User: The target is a glyoxalase/bleomycin resistance protein/dioxygenase superfamily protein from Roseovarius tolerans: MLTFDPEQFRFHHIGVACRRIECEQRGWAALGYAPEGARFEDPLQGVAGIFMKGSGPRVELLEELPGSETLTPFLEVGTKMYHQAFEVPDLDRGMAHLQHYRAKALSPPKPAVAFGGRRVVFLMLPTRLIAELIEME

The starting binder is a nanobody: EVQLVESGGGLVQAGGSLRLSCVASGITEGLDAMAWYRQPPGNERDWVATIFQGLTMYADSVKGRFTVSRDNAKNTLYLQMNSLEPEDTATYYCWDLWNEIWGQGTLVTVSS

Backbone model:
């Protein structure tokens, strides 16, 4: 097994489940956050999103597209910050490292609209935390 | 000690619909993350869909046509398959992510 240096995980964002991005943005703006880039839609995941940047961690605000229930489980119990995302230079090695620590991939890696087609993968850690890995360019 | 049993497979004409079921029995601790895979004849198993605490994810080839759902009262995972195509012909398996347990599979054949 190849050794993977955990310092190669570069924090990217915290995913935030929203009922409506517009309403959520006002709360983050009160904390000094501002939009970073344009609103995007990912019909395959059933969500729309926008990144915001401020003095704290970058956040990805996500709301459901019409007909989607992708975020409903988090919204119903009030879980706002439901995943953390990290860029990694070698996606397959990063996955293998987390799987050695008993993480389970929720799907195979796939291209993501939010990242210009770079591959992403979501993993569930043993404590049920959702981590997203984003392949570096 | 969980056991997974798929059912609902069969022969269906292209354009048709089919619903697969996967019943979990035994001690079902940790059954909060489940998936569907399929194995076309002569090929490896391919991921189809995952459900985790209501979060659903789909392979691009089935998005918009297939829907995964779960009935916790019945410990049953469903895969609703609409607008079936001959390329959907495969043995379909349910998969328990945590316990890493496969069901026995149910064959779906889509004819033109």
């Amino acid at each position: 097994m190849l050794t993977f240096d955990p310092e190669q995980f570069r924090f990217h964002h915290i995913g935030v489940a929203c009922r409506r991005i517009e309403c959520e943005q006002r709360g983050w703006a009160a904390l000094g956050y501002a939009p970073e880039g344009a609103r995007f839609e990912d019909p395959l995941q059933g969500v729309a999103g926008i990144f915001m940047k401020g003095s704290g961690p970058r956040v990805e605000l996500l709301e459901e597209l019409p007909g989607s229930e992708t975020l409903t489980p988090f919204l119903e119990v009030g879980t706002k910050m439901y995943h953390q995302a990290f860029e990694v230079p070698d996606l397959d090695r990063g996955m293998a490292h987390l799987q050695h620590y008993r993480a389970k991939a929720l799907s195979p890696p796939k291209p993501a609209v939010a990242f210009g087609g770079r591959r992403v993968v979501f993993l569930m850690l043993p404590t049920r935390l959702i981590a997203e890995l984003i392949e570096m360019e | 000690e969980v056991q997974l049993v798929e059912s609902g497979g069969g022969l269906v004409q292209a354009g048709g619909s089919l619903r697969l079921s996967c019943v979990a029995s035994g001690i079902t601790e940790g059954l909060d993350a489940m998936a569907w895979y399929r194995q076309p004849p002569g090929n490896e198993r391919d991921w189809v869909a995952t459900i985790f605490q209501g979060l659903t994810m789909y392979a691009d080839s089935v998005k918009g046509r297939f829907t995964v759902s779960r009935d916790n009262a019945k410990n049953t995972l469903y895969l609703q398959m609409n607008s079936l195509e001959p390329e959907d012909t495969a043995t379909y398996y349910c998969w328990d992510l945590w316990n890493e347990i496969w069901g026995q599979g149910t064959l779906v054949t889509v004819s033109s």

Where do they meet?

Expert: The site spans the target's Lys104 to Pro108 loop, its Met124 to Arg128 stretch, and a helix around Pro73. Numbering is sequential along each chain, with no antibody scheme. Every structure and outcome here is a computational prediction, not an assay result. Each variant is compared with the parent, the best design so far.

User: The binder's CDR2 Phe52 rests against target Leu106, Met124, Arg128 and Ile130, while Gly54 grazes target Pro73. True or false: Phe52Leu+Gly54Met would outperform the parent.

Expert: False, it is predicted to do far worse, with no reliable bound arrangement. Losing a broad aromatic contact may be responsible, though either mutation could contribute.

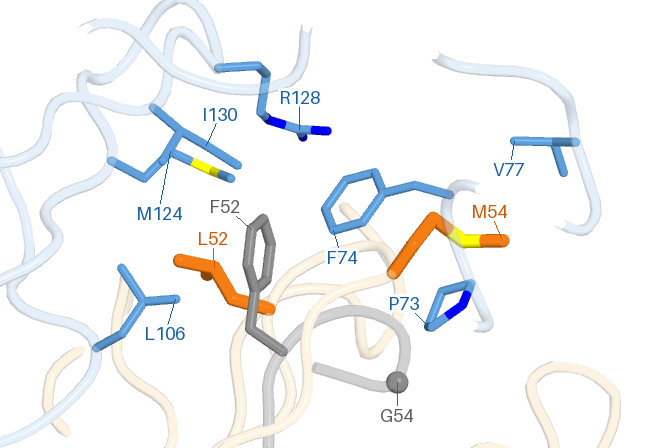
Phe52Leu+Gly54Met near target Pro73, Leu106, Met124 and Arg128, with old side chains gray, new ones orange and target residues blue. These views use one predicted model apiece and draw its polar contacts as dashes; a bond that most other predictions lack is treated as absent in the text.

User: Binder Gln53 and Gly54 both just brush target Pro73. Would Gln53Glu+Gly54Leu hurt binding?

Expert: Yes, it's predicted to hurt badly. No dependable placement emerges, so contacts cannot tell us whether the added charge or bulk matters.

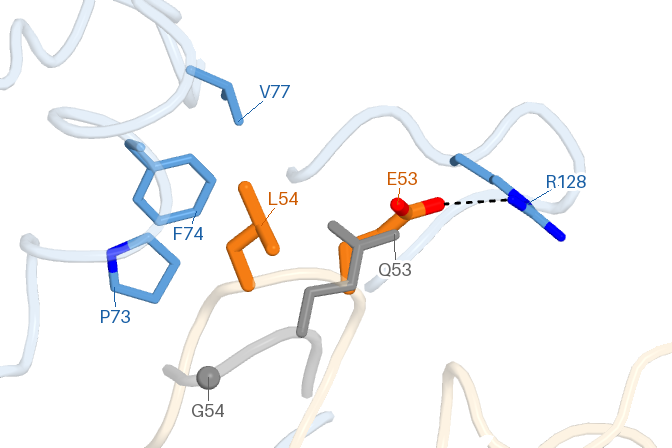
Gln53Glu+Gly54Leu near target Pro73, Phe74, Val77 and Arg128.

User: In CDR3, Leu97 skims target Lys104, Ala105 and Leu106. Is binding preserved, improved or reduced following Leu97Met?

Expert: Reduced, in the prediction. The variant's position on the target is uncertain, leaving the cost of this mild swap unexplained.

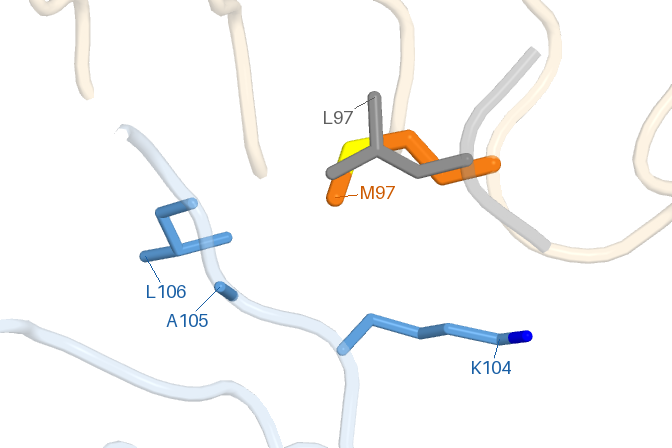
Leu97Met beside target Lys104, Ala105 and Leu106.

User: CDR1's Asp32 forms a salt bridge with target Arg128, and binder Gly54 lies by target Pro73. How would Asp32Tyr+Gly54Phe change engagement?

Expert: It is expected to weaken engagement sharply, and no convincing complex emerges. Tyrosine cannot replace the negative charge facing Arg128, a plausible cause, although the ring at 54 may also interfere.

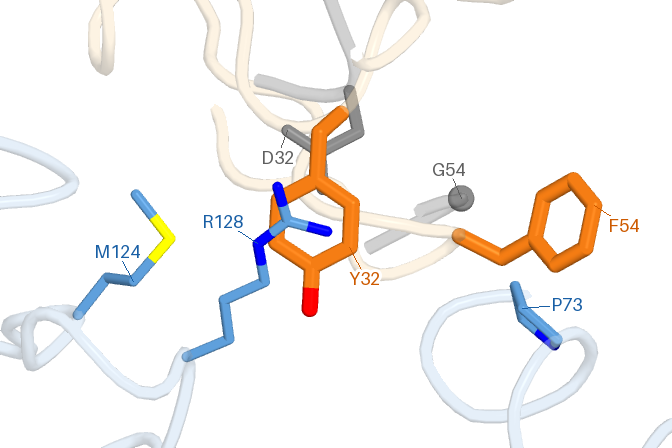
Asp32Tyr+Gly54Phe near target Pro73, Met124 and Arg128.

User: CDR1's Ala33 touches target Met124. Would Ala33Leu be a step backward?

Expert: No, a large predicted step forward, and this becomes the parent. Leu33 lies against target Lys104 and Leu106, and binder Leu97 gains a backbone hydrogen bond to Lys104. Meanwhile, binder Phe52 loses target Leu106 and Ile130, and binder Leu55 loses target Thr70. The larger hydrophobic side chain probably fills space beside the target loop and seats the binder differently, outweighing those losses.

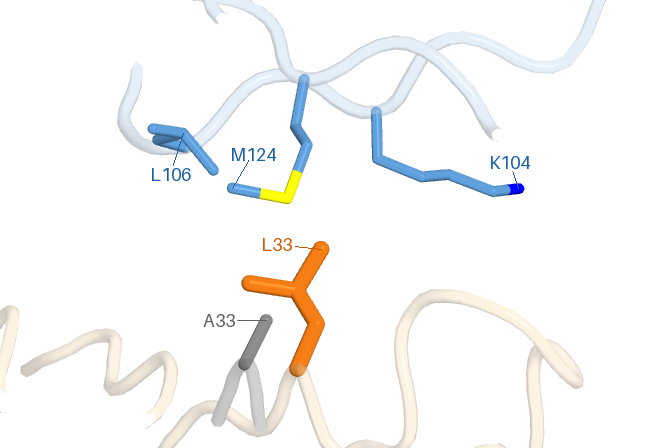
Ala33Leu with target Lys104, Leu106 and Met124.

User: Binder Asp32 pairs with target Arg128, and binder Leu97 now both touches and hydrogen-bonds to target Lys104. True or false: Asp32Glu+Leu97Met would outperform the parent.

Expert: True, it is predicted to bind better, and both mutations carry forward. Glu32 and Met97 keep the same contacts. Glutamate's extra reach may suit the salt bridge, or methionine, unfavorable alone earlier, may fit now that Leu33 is present. Neither can be given sole credit.

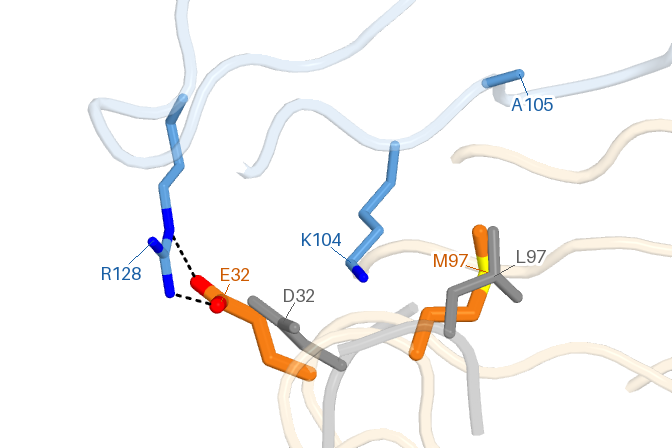
Asp32Glu+Leu97Met with target Lys104, Ala105 and Arg128.

User: Binder Phe52 now sits against target Met124 and Arg128. Would Phe52Ile hurt how the binder sticks?

Expert: Yes, it's predicted to hurt greatly, leaving no trustworthy bound structure. Hydrophobicity alone seems insufficient here: a branched side chain probably cannot reproduce a flat ring's fit against methionine and arginine.

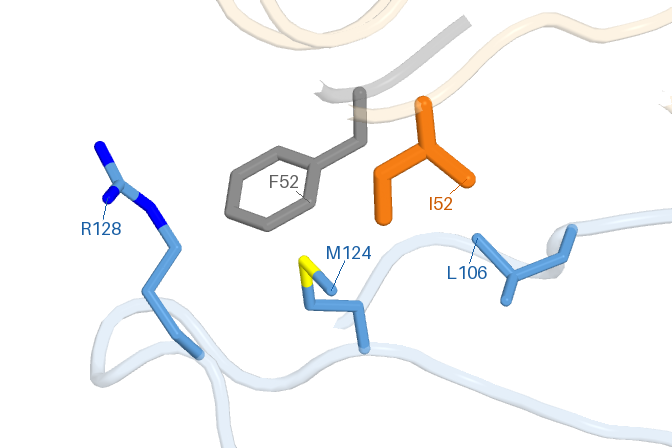
Phe52Ile near target Leu106, Met124 and Arg128.

User: Binder Gly54 grazes target Pro73, while its neighbor Leu55 leans on target Pro73 and Phe74. Is binding preserved, improved or reduced following Gly54Leu+Leu55Thr?

Expert: Reduced, as modelled. Leu54 meets Pro73, but Thr55 only brushes target Thr70 and Pro73, and binder Phe52 trades target Arg128 for Leu106. The smaller, polar threonine may give up more hydrophobic contact than Leu54 supplies.

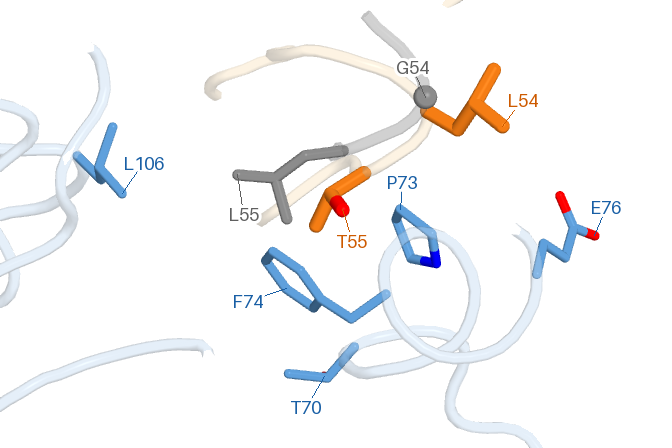
Gly54Leu+Leu55Thr near target Thr70, Pro73 and Phe74.

User: With binder Phe52 on target Met124 and Arg128, and Gly54 hardly reaching target Pro73, how would Phe52Asp+Gly54Leu change engagement?

Expert: It weakens predicted engagement. Asp52 makes a salt bridge with Arg128, and Leu54 touches target Phe74. Binder Leu55 and Asp60 gain target Leu106 and Leu44 respectively, while binder Trp98 loses Arg128. The new contacts apparently fail to repay the lost aromatic packing, though Leu54 may share the blame.

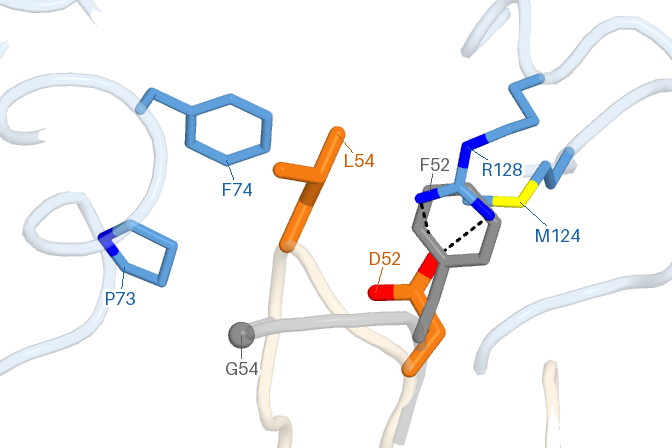
Phe52Asp+Gly54Leu with target Pro73, Phe74, Met124 and Arg128.

User: CDR2's Met57 rests on target Leu106. Would Met57Trp be a step backward?

Expert: No, the prediction is more like standing still, so the parent keeps methionine. Trp57 touches the same leucine, suggesting that its larger surface finds nothing more to use.

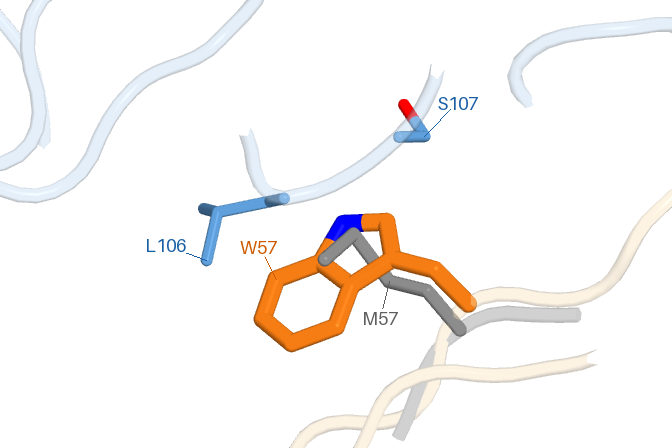
Met57Trp beside target Leu106 and Ser107.

User: Binder Gly54 skims target Pro73, and CDR3's Asn99 has no lasting target contact. True or false: Gly54Arg+Asn99Arg would outperform the parent.

Expert: True, it is expected to bind better, and it becomes the parent. Arg54 forms a salt bridge with Glu76 on the target helix, while Arg99 finds no steady partner. That bridge is the likeliest explanation, but this pairing does not isolate it.

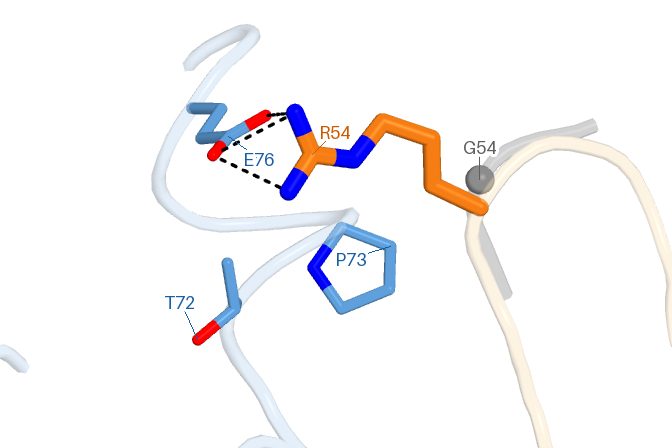
Gly54Arg with target Thr72, Pro73 and Glu76.

User: Binder Phe52 still contacts target Met124 and Arg128. Would Phe52Val hurt binding?

Expert: Yes, it's predicted to hurt. Val52 keeps Met124 but loses Arg128, probably because it lacks the ring's reach and flat face.

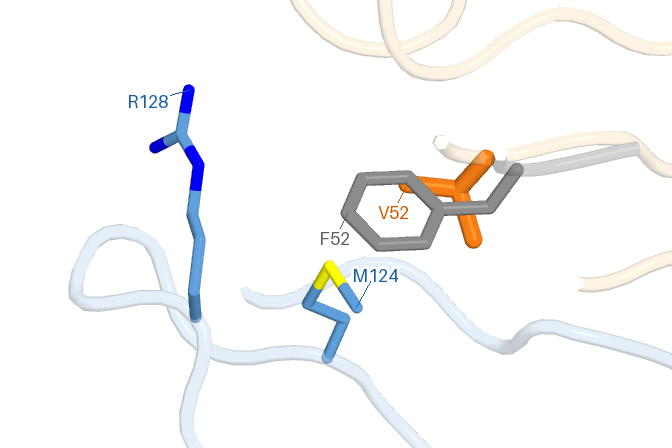
Phe52Val near target Met124 and Arg128.

User: CDR1's Gly30 has no stable target contact, while binder Phe52 has those same two partners. Is binding preserved, improved or reduced following Gly30Pro+Phe52Tyr?

Expert: Preserved, by prediction, and the parent stays. Pro30 makes no steady contact either, and Tyr52 retains target Met124 and Arg128, consistent with the ring being what matters.

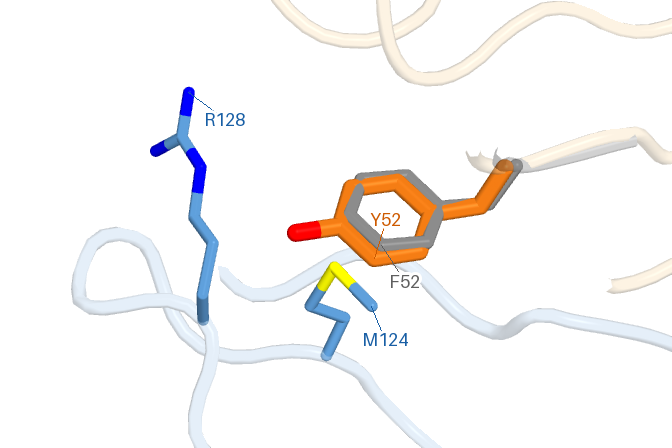
Phe52Tyr, from the paired variant, with target Met124 and Arg128.

User: How would Phe52Tyr alone change engagement, given the old ring's contacts with target Met124 and Arg128?

Expert: It leaves computed engagement about unchanged and is not carried forward. Both contacts persist, so the hydroxyl appears tolerated without adding anything. This also suggests that Gly30Pro is roughly neutral.

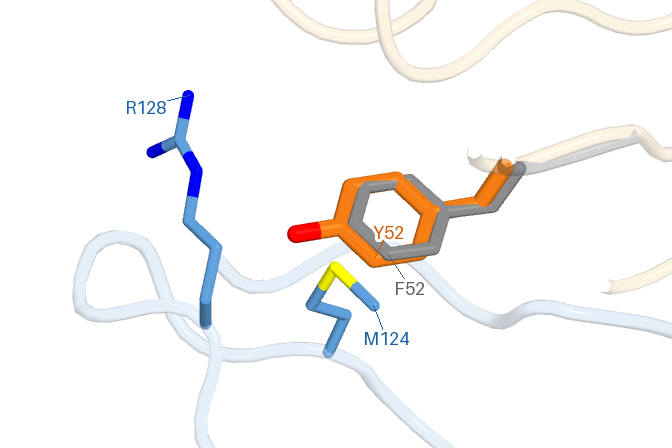
Phe52Tyr with target Met124 and Arg128.

User: Binder Thr50 hydrogen-bonds to the backbone of target Leu106, and binder Arg54 pairs with target Glu76. Would Thr50Ser+Arg54Gln be a step backward?

Expert: Yes, predicted binding worsens. Ser50 keeps the hydrogen bond, whereas Gln54 rests on target Pro73 with no salt bridge. The lost charge pair is the likely cause, although threonine's methyl group could matter too.

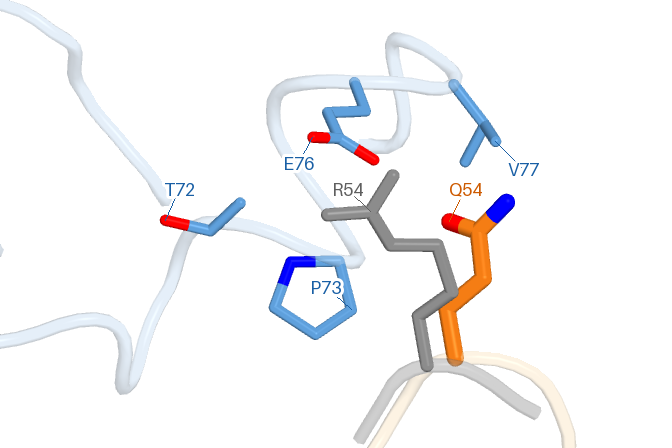
Arg54Gln near target Thr72, Pro73, Glu76 and Val77.

User: Which design is best overall?

Expert: The one carrying Asp32Glu+Ala33Leu+Gly54Arg+Leu97Met+Asn99Arg, which has a confidently modelled interface and is predicted to bind far better than the start: EVQLVESGGGLVQAGGSLRLSCVASGITEGLELMAWYRQPPGNERDWVATIFQRLTMYADSVKGRFTVSRDNAKNTLYLQMNSLEPEDTATYYCWDMWREIWGQGTLVTVSS

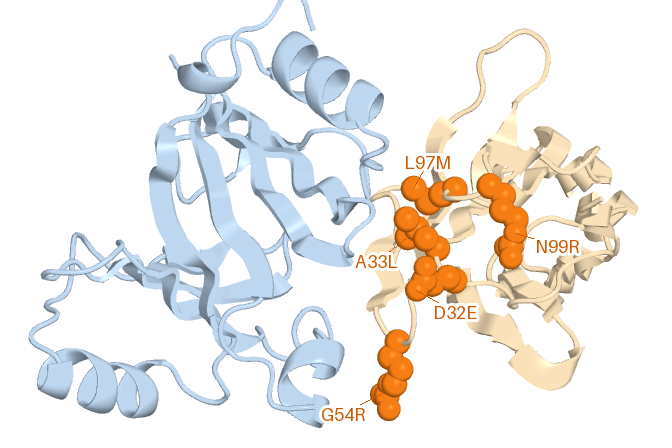
The final complex, target pale blue and binder pale orange, with side chains that differ from the start as orange spheres.

User: What does this target want from a binder?

Expert: The predictions favor a hydrophobic center bordered by complementary charges. At the center, binder position 33 prefers leucine to alanine against target Lys104 and Leu106, and position 52 wants phenylalanine or tyrosine against target Met124 and Arg128. Binder Thr50 and Met97 hydrogen-bond to the target loop. Binder Trp98 covers target Lys104, Met124 to Pro126 and Arg128, and framework Trp47 covers target Ser107 and Pro108, though neither tryptophan is varied.

Around these, the favored design pairs binder Glu32 with target Arg128, Arg54 with target Glu76, and the unvaried Glu100 with target Arg102 and Lys104.

The predictions discourage replacing the ring at 52 with an aliphatic or acidic side chain. Less certainly, since the evidence comes from paired mutations, they discourage removing the acid at 32, placing hydrophobic bulk or glutamine at 54, and making 55 small and polar. Extra size at 57 brings no predicted benefit.